# Editing a minibinder against a Hydrogenophaga chaperone

A tryptophan marks the binding site on this type III secretion system chaperone from Hydrogenophaga. Its helix runs from acidic residues to a row of leucines, beside a loop with a proline and more acidic side chains.

Target sequence: MEEPDLSTWLQDWRHAARSETALGIHSLDPIVVSIDDDNWVTLSATASPEMLRLDMVLDADLPDEVIPWLVRQILHWTFDHPYAETALQFALAPDATLLAYTHLRVSPEDDAPVVMDSIHTALDQAEDAWGQILVDALLKAHLDERVPAGEPASLAA

Starting minibinder, 71 residues: SFTRRQRRLMYRILDAVEEFLRRKAEAGEGGGEAAAREDRRRYARLRRIAEEGGDVTFKEWLRLVLETKRS

Predicted complex (target, then binder):
Amino acid sequence: MEEPDLSTWLQDWRHAARSETALGIHSLDPIVVSIDDDNWVTLSATASPEMLRLDMVLDADLPDEVIPWLVRQILHWTFDHPYAETALQFALAPDATLLAYTHLRVSPEDDAPVVMDSIHTALDQAEDAWGQILVDALLKAHLDERVPAGEPASLAA
Amino acid sequence: SFTRRQRRLMYRILDAVEEFLRRKAEAGEGGGEAAAREDRRRYARLRRIAEEGGDVTFKEWLRLVLETKRS
Repeated sequence: MEEPDLSTWLQDWRHAARSETALGIHSLDPIVVSIDDDNWVTLSATASPEMLRLDMVLDADLPDEVIPWLVRQILHWTFDHPYAETALQFALAPDATLLAYTHLRVSPEDDAPVVMDSIHTALDQAEDAWGQILVDALLKAHLDERVPAGEPASLAA
Repeated sequence: SFTRRQRRLMYRILDAVEEFLRRKAEAGEGGGEAAAREDRRRYARLRRIAEEGGDVTFKEWLRLVLETKRS
């Protein structure tokens, strides 16, 4: 049995979305899409027949020393960029793998190359935001800044 | 050995750290000329590693960045 490619997966997804009850679309397995030798993403169906969920692995194996600052910066970024408005969210898995996710709007006419272009655009956006988060975390770790116990800085006044 | 993504992050980090150290020196908060010279030497080494690759992992490279900022 050959592994499904993106084009075949998209056909299966559209078929499930058009002809299925909620159970049909939820039974479609996610597809792993290779971006390059070191990178891949996961594309998953959602309840919407026009929306796919994209999960992106950005970095792993970060130094333990930066992780607490990184978590803080992800929270600050999330405050400034609510998912309802920006459609991009970061998370840190228990094994310290940095994940980002978003949703892609997919028209019925979009073929695999068009979806791949959307994936690359989302990766570029996630990578840019991640770079800012990581730089800010590293600089704050140098300054030895800490979140005050039980208090955000804005409440100190 | 570094991915394209990692290399871009490394250059972005180096640019930010260089700017931070420059501002610190201008404010008179640095450790003097000898410390500044040592930082520039370490920074140049970190940039060479990013450009040339080698046996250094991204995690190890980030640790070296943290050590440079402490000086």

The binder meets the site mainly through helices 1 and 3. Each round edits the parent, the best design so far. All structures and outcomes here are computed, and none has been checked by experiment.

## Round 1: R63K

Binder Arg63, in helix 3, rests on target Pro63 and forms a salt bridge with Glu65. What does lysine do here?

Result: Predicted affinity holds steady, and the parent stays. Lysine keeps the proline contact without the salt bridge, suggesting that the bridge adds little.

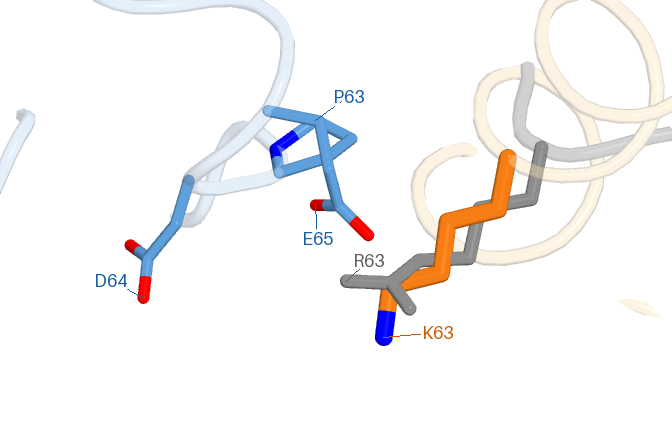
R63K near target Pro63 and Glu65, with the old side chain gray, the new one orange and target residues blue. Only one of the repeated predictions is pictured each time, with dashes for its possible hydrogen bonds; the text goes by what most predictions agree on, which may be fewer bonds.

## Round 2: I13L+F58D+K59Y

Binder Ile13 lies against target Leu134 and Leu138, Phe58 grazes Asp59, Leu62 and Leu134, and Lys59 pairs with Asp61. What if all three change?

Result: Computed binding goes down sharply, and the edits are dropped. No reliable complex emerges. Aspartate may be repelled by target Asp59, though no edit is isolated.

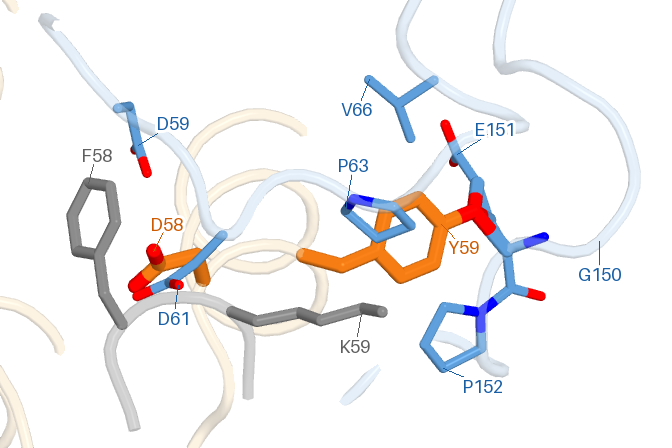
K59Y and F58D near target Asp59, Asp61 and Pro63.

## Round 3: R5H

Early in helix 1, binder Arg5 hydrogen-bonds to target Asn39 and pairs with Glu127. How does histidine compare?

Result: The calculation finds little difference, so the parent remains. Histidine touches target Glu127 but makes neither polar bond, so these bonds appear dispensable.

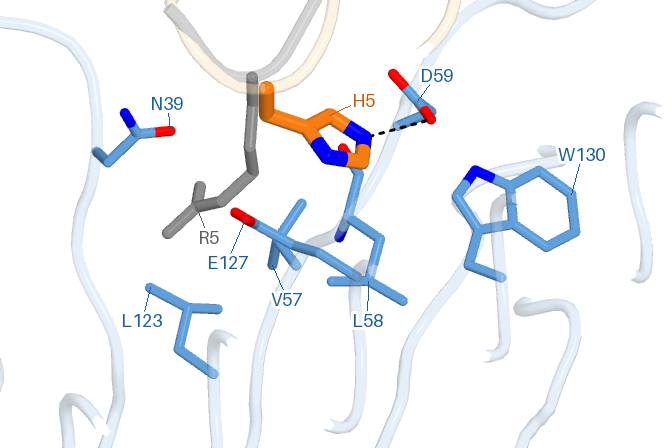
R5H near target Asn39, Glu127 and Trp130.

## Round 4: Q6M

Binder Gln6, in helix 1, only brushes target Asp59. What follows from a nonpolar methionine?

Result: Computed binding is essentially unchanged, and the edit is set aside. Methionine is just as peripheral, which probably explains this, although some distant contacts shift.

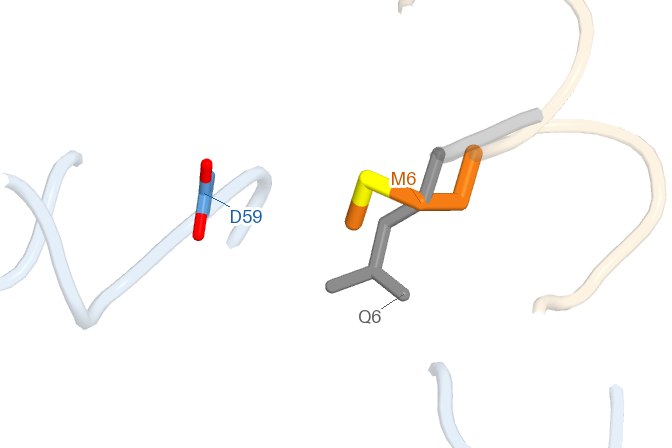
Q6M beside target Asp59.

## Round 5: R8H+F20N+L62V

Binder Arg8 pairs with target Glu127, Phe20 covers Leu139, His142 and Leu143, and the binder's Leu62 meets target Pro63. How do smaller residues fare?

Result: Predicted affinity stays level, and the parent is kept. His8 loses the salt bridge and Asn20 retains only target Leu143, while Val62 reaches both Pro63 and Leu138. Binder Tyr43 gains a hydrogen bond to target His142, so gains may offset losses.

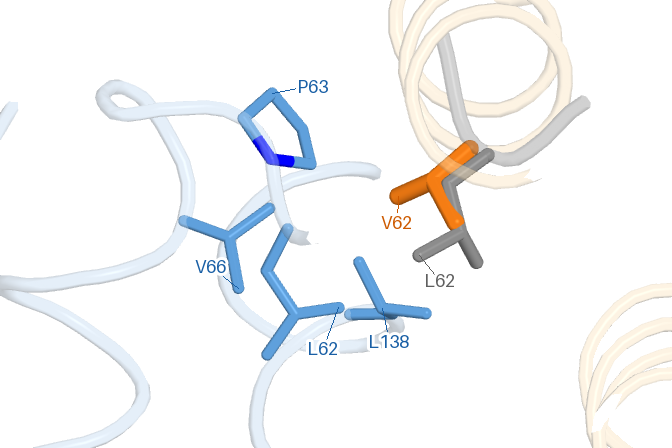
L62V near target Pro63, Val66 and Leu138.

## Round 6: L9Y

Binder Leu9, in helix 1, sits against the site's tryptophan, Trp130. What happens with tyrosine?

Result: The design is predicted to bind more weakly, so leucine stays. Tyrosine touches target Gly131 and Leu134 as well as Trp130. Wider contact need not mean better fit: the ring may crowd the helix or bury its hydroxyl without a partner.

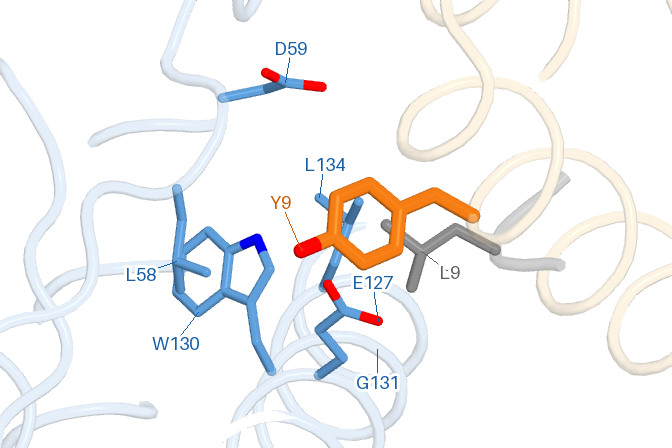
L9Y near target Trp130, Gly131 and Leu134.

## Round 7: R12T

Binder Arg12, in helix 1, lies over target Gly131 and holds Asp128 by a salt bridge and a hydrogen bond to its backbone. What does threonine change?

Result: Predicted affinity falls, and arginine is retained. Threonine still touches target Gly131 but loses both bonds to Asp128. Binder Arg8 picks up a bridge to that aspartate, apparently an inadequate substitute.

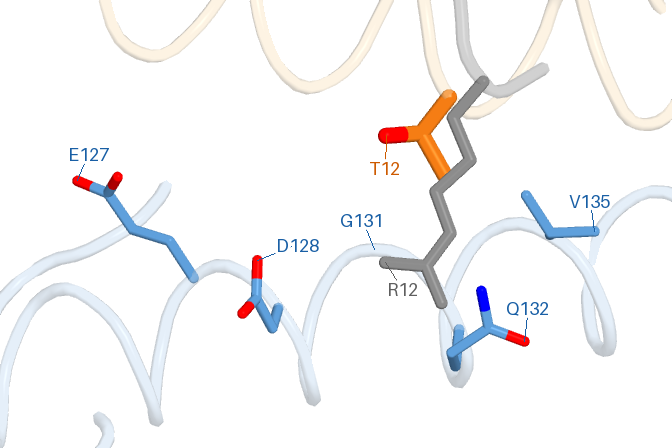
R12T near target Asp128 and Gly131.

## Round 8: R5A+R12Y+L66Y

Binder Arg5 and Arg12 pair with target Glu127 and Asp128, while Leu66, in helix 3, meets target Leu138. What comes of an alanine and two tyrosines?

Result: The set is strongly disfavored by the calculation and discarded. With no dependable pose, contacts cannot explain why. Removing two positive charges opposite an acidic patch is a plausible cause, as is the added bulk.

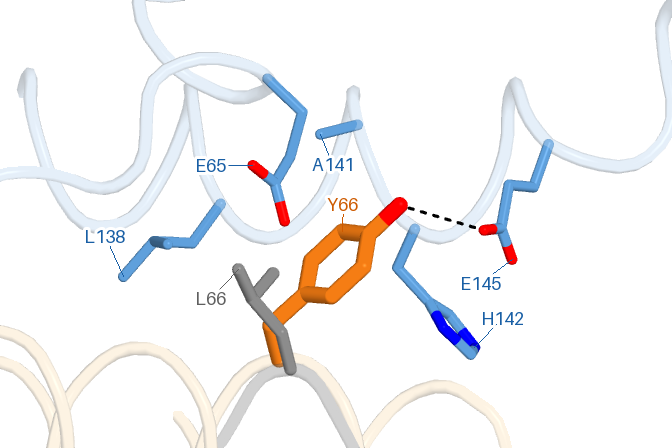
L66Y near target Glu65, Leu138 and His142.

## Round 9: R5T+R12K+F20N

Binder Arg5 bonds to target Asn39 and Glu127, Arg12 grips Asp128, and Phe20 lies around His142. What if all are replaced, with position 12 still positive?

Result: Computed binding goes down, leaving the parent in place. Thr5 hydrogen-bonds to target Asn39 and Glu127, Asn20 touches Leu139, and Lys12 lies along Asp128 without bonding to it. Positions 5 and 20 tolerate edits in earlier rounds, so losing Arg12 is the likeliest cause, though unproven.

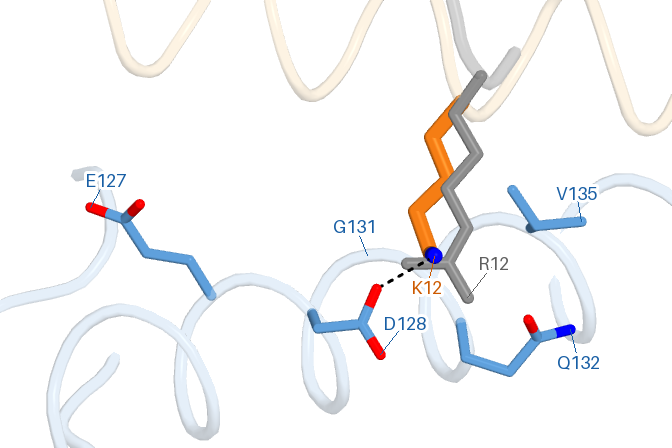
R12K near target Asp128, Gly131 and Gln132.

## Round 10: Q6E+F58L+L62E

Binder Gln6 and Phe58 both skim target Asp59, and binder Leu62 leans on target Pro63. How do two glutamates and a leucine perform?

Result: Predicted affinity falls steeply, and the parent stands. The binder cannot be placed with confidence. The new negative charges may be repelled by the acidic stretch around target Asp59.

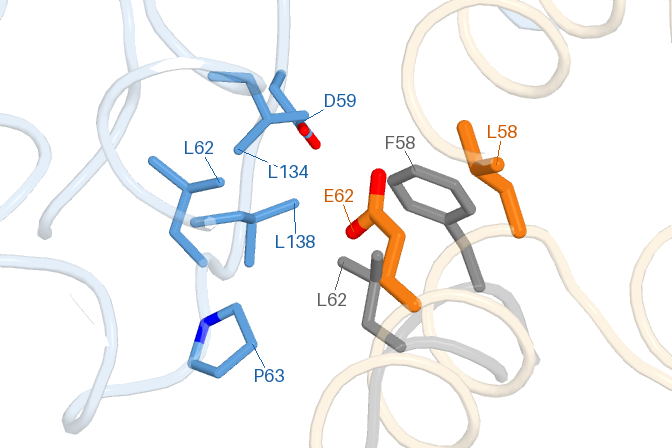
L62E and F58L near target Asp59, Pro63 and Leu138.

## Round 11: E18K+F20N+E51D

Binder Glu18 in helix 1 and Glu51 in helix 2 make no lasting target contact, whereas Phe20 meets target Leu139, His142 and Leu143. What does editing them do?

Result: Computed binding hardly moves, and nothing is carried forward. Lys18 and Asp51 stay off the interface, and Asn20 only grazes the ring's former partners, suggesting that the ring contributes little.

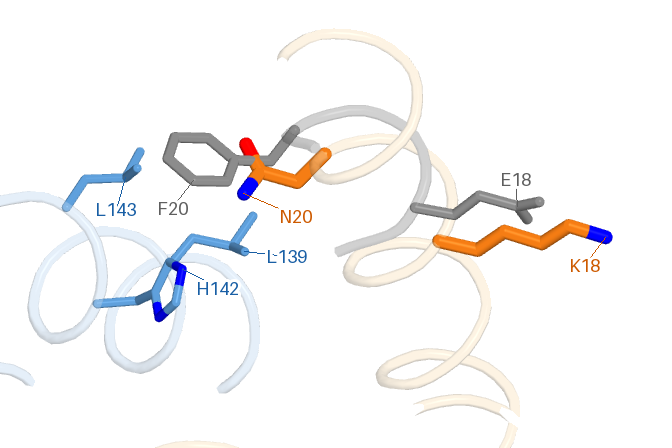
F20N and E18K, with target Leu139, His142 and Leu143.

## Round 12: R12G+K59Y+K69Y

Binder Arg12 and Lys59 form salt bridges with target Asp128 and Asp61, and the backbone of Lys69 hydrogen-bonds to target His142. What if all three become uncharged?

Result: The design is predicted to bind far more weakly and is dropped. No trustworthy pose is found. Glycine cannot make arginine's side-chain bonds and may loosen helix 1, but the tyrosines could also contribute.

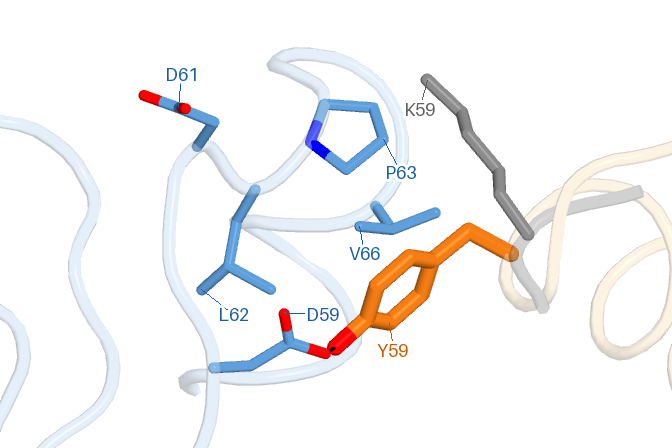
K59Y near target Asp61, Leu62 and Pro63.

## Round 13: F20Y

Binder Phe20, in helix 1, contacts target Leu139, His142 and Leu143. What does adding a hydroxyl do?

Result: The calculation favors neither version, so phenylalanine stays. Tyrosine keeps only target Leu143, again suggesting a tolerant edge of the interface.

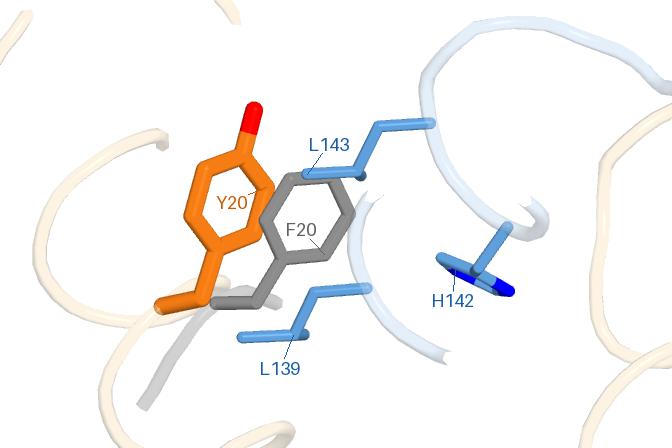
F20Y near target Leu139, His142 and Leu143.

## Round 14: R5N+F20H+R63Y

Binder Arg5 and Arg63 pair with target Glu127 and Glu65, and Phe20 sits by target His142. How does changing them together turn out?

Result: Predicted affinity falls, and the parent is kept. Asn5, His20 and Tyr63 touch target Glu127, Leu143 and Pro63 respectively. Both salt bridges vanish, as does that between binder Lys59 and target Asp61. Losses that are tolerable singly may add up.

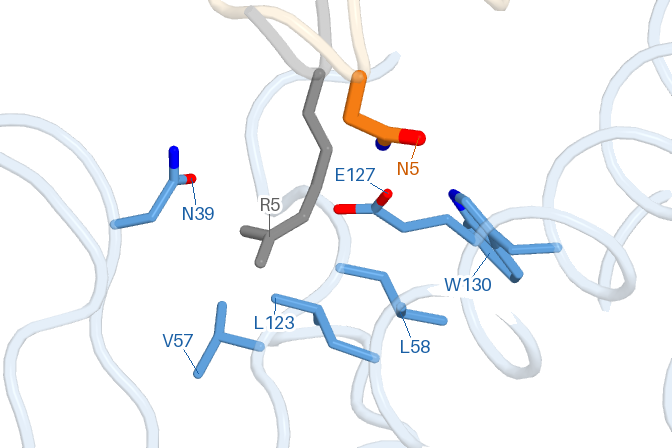
R5N near target Asn39, Glu127 and Trp130.

## Round 15: F58W

Binder Phe58, in helix 3, makes only glancing contact with target Asp59, Leu62 and Leu134. What happens with tryptophan?

Result: Computed binding goes up, and this design becomes the parent. Trp58 hydrogen-bonds to target Asp59 and settles against it and Leu134. The larger indole probably fills spare room while offering an NH that phenylalanine lacks. Some contacts with target His142 are lost elsewhere.

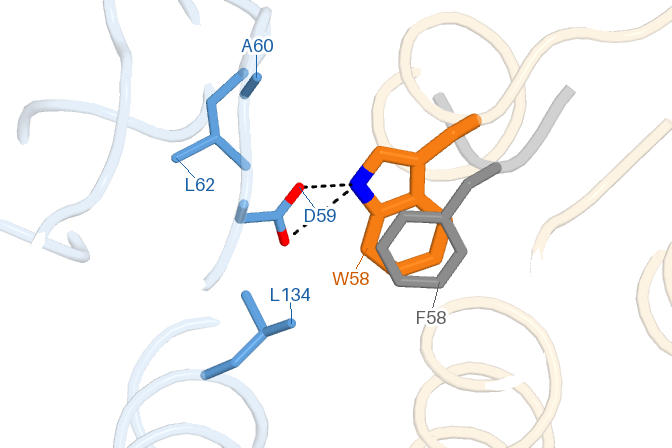
F58W near target Asp59, Leu62 and Leu134.

## Round 16: L9E+A16I+L21F

In the new parent, Leu9 touches target Trp130 and Leu134, Ala16 brushes Val135 and Leu139, and Leu21 has no stable target partner. What do these helix 1 edits bring?

Result: They are heavily disfavored by the calculation and left behind. The bound arrangement is uncertain. Burying glutamate against a hydrophobic patch is probably costly, though isoleucine could also crowd the interface.

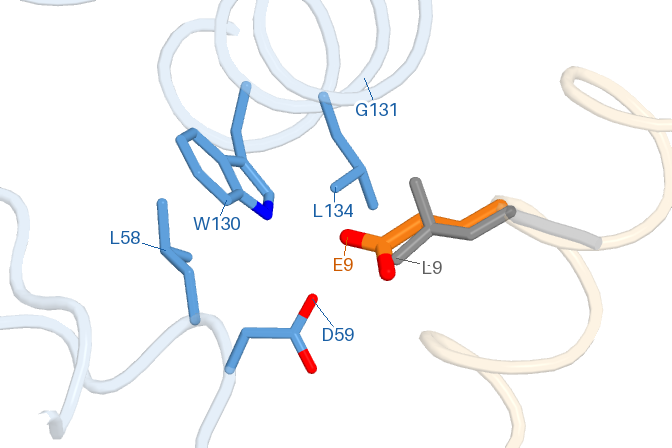
L9E near target Trp130 and Leu134.

## Round 17: A25E+R63E+K69L

Binder Ala25 lies off the interface, Arg63 pairs with target Glu65, and Lys69, late in helix 3, touches target His142. What is the effect of two glutamates and a leucine here?

Result: Predicted affinity rises greatly, and all three edits are kept. Leu69 contacts target Leu139 and His142, Glu63 rests on Pro63, and Glu25 stays unengaged. Binder Arg70 takes over the bridge to target Glu65 and touches His142, while a few helix 1 contacts shift. Leucine's nonpolar fit and the new charge pairing may both help, but no single edit can be credited.

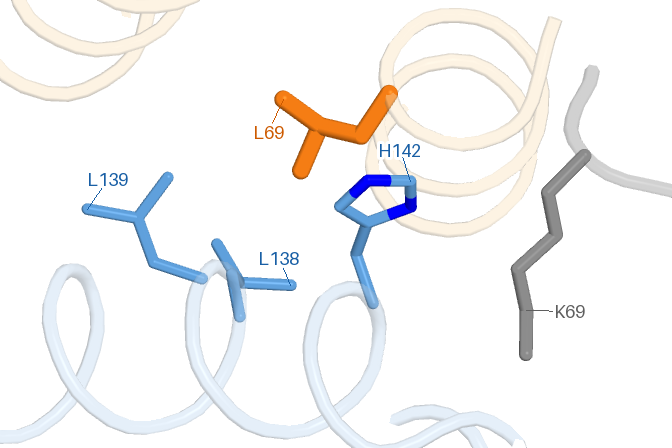
K69L near target Leu138, Leu139 and His142, with the old binder laid onto the new pose.

## The final design: A25E+F58W+R63E+K69L

The best design overall comes from round 17. It has a confidently modelled interface and is predicted to bind far more tightly than the start.

Final sequence: SFTRRQRRLMYRILDAVEEFLRRKEEAGEGGGEAAAREDRRRYARLRRIAEEGGDVTWKEWLELVLETLRS

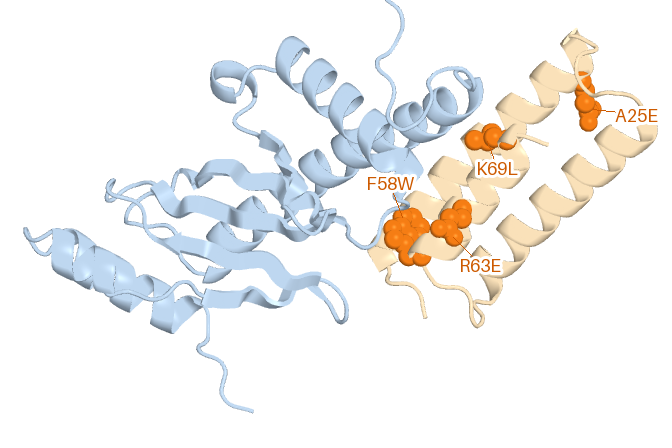
The final complex, with the target pale blue, the binder pale orange and side chains that differ from the start as orange spheres.

## What this target wants from a binder

On binder helix 1, the predictions favor positive charge facing target Glu127 and Asp128. Arg12 appears most important, since every design replacing it fares worse, whereas Arg5 or Arg8 can give way to histidine. Leucine at position 9 suits target Trp130 better than tyrosine does. Binder Ile13 continues this nonpolar face, and position 20 is forgiving.

On helix 3, they favor tryptophan at position 58, combining a broad ring with a hydrogen bond to target Asp59. Binder Leu62 and Leu66 cover target Pro63 and Leu138. Leu69, Glu63 and the distant Glu25 are favored as a set, with Arg70 pairing with target Glu65.

The predictions argue against removing several salt bridges at once, and against acidic residues at binder positions 9, 58 and 62, although both warnings come from combined edits.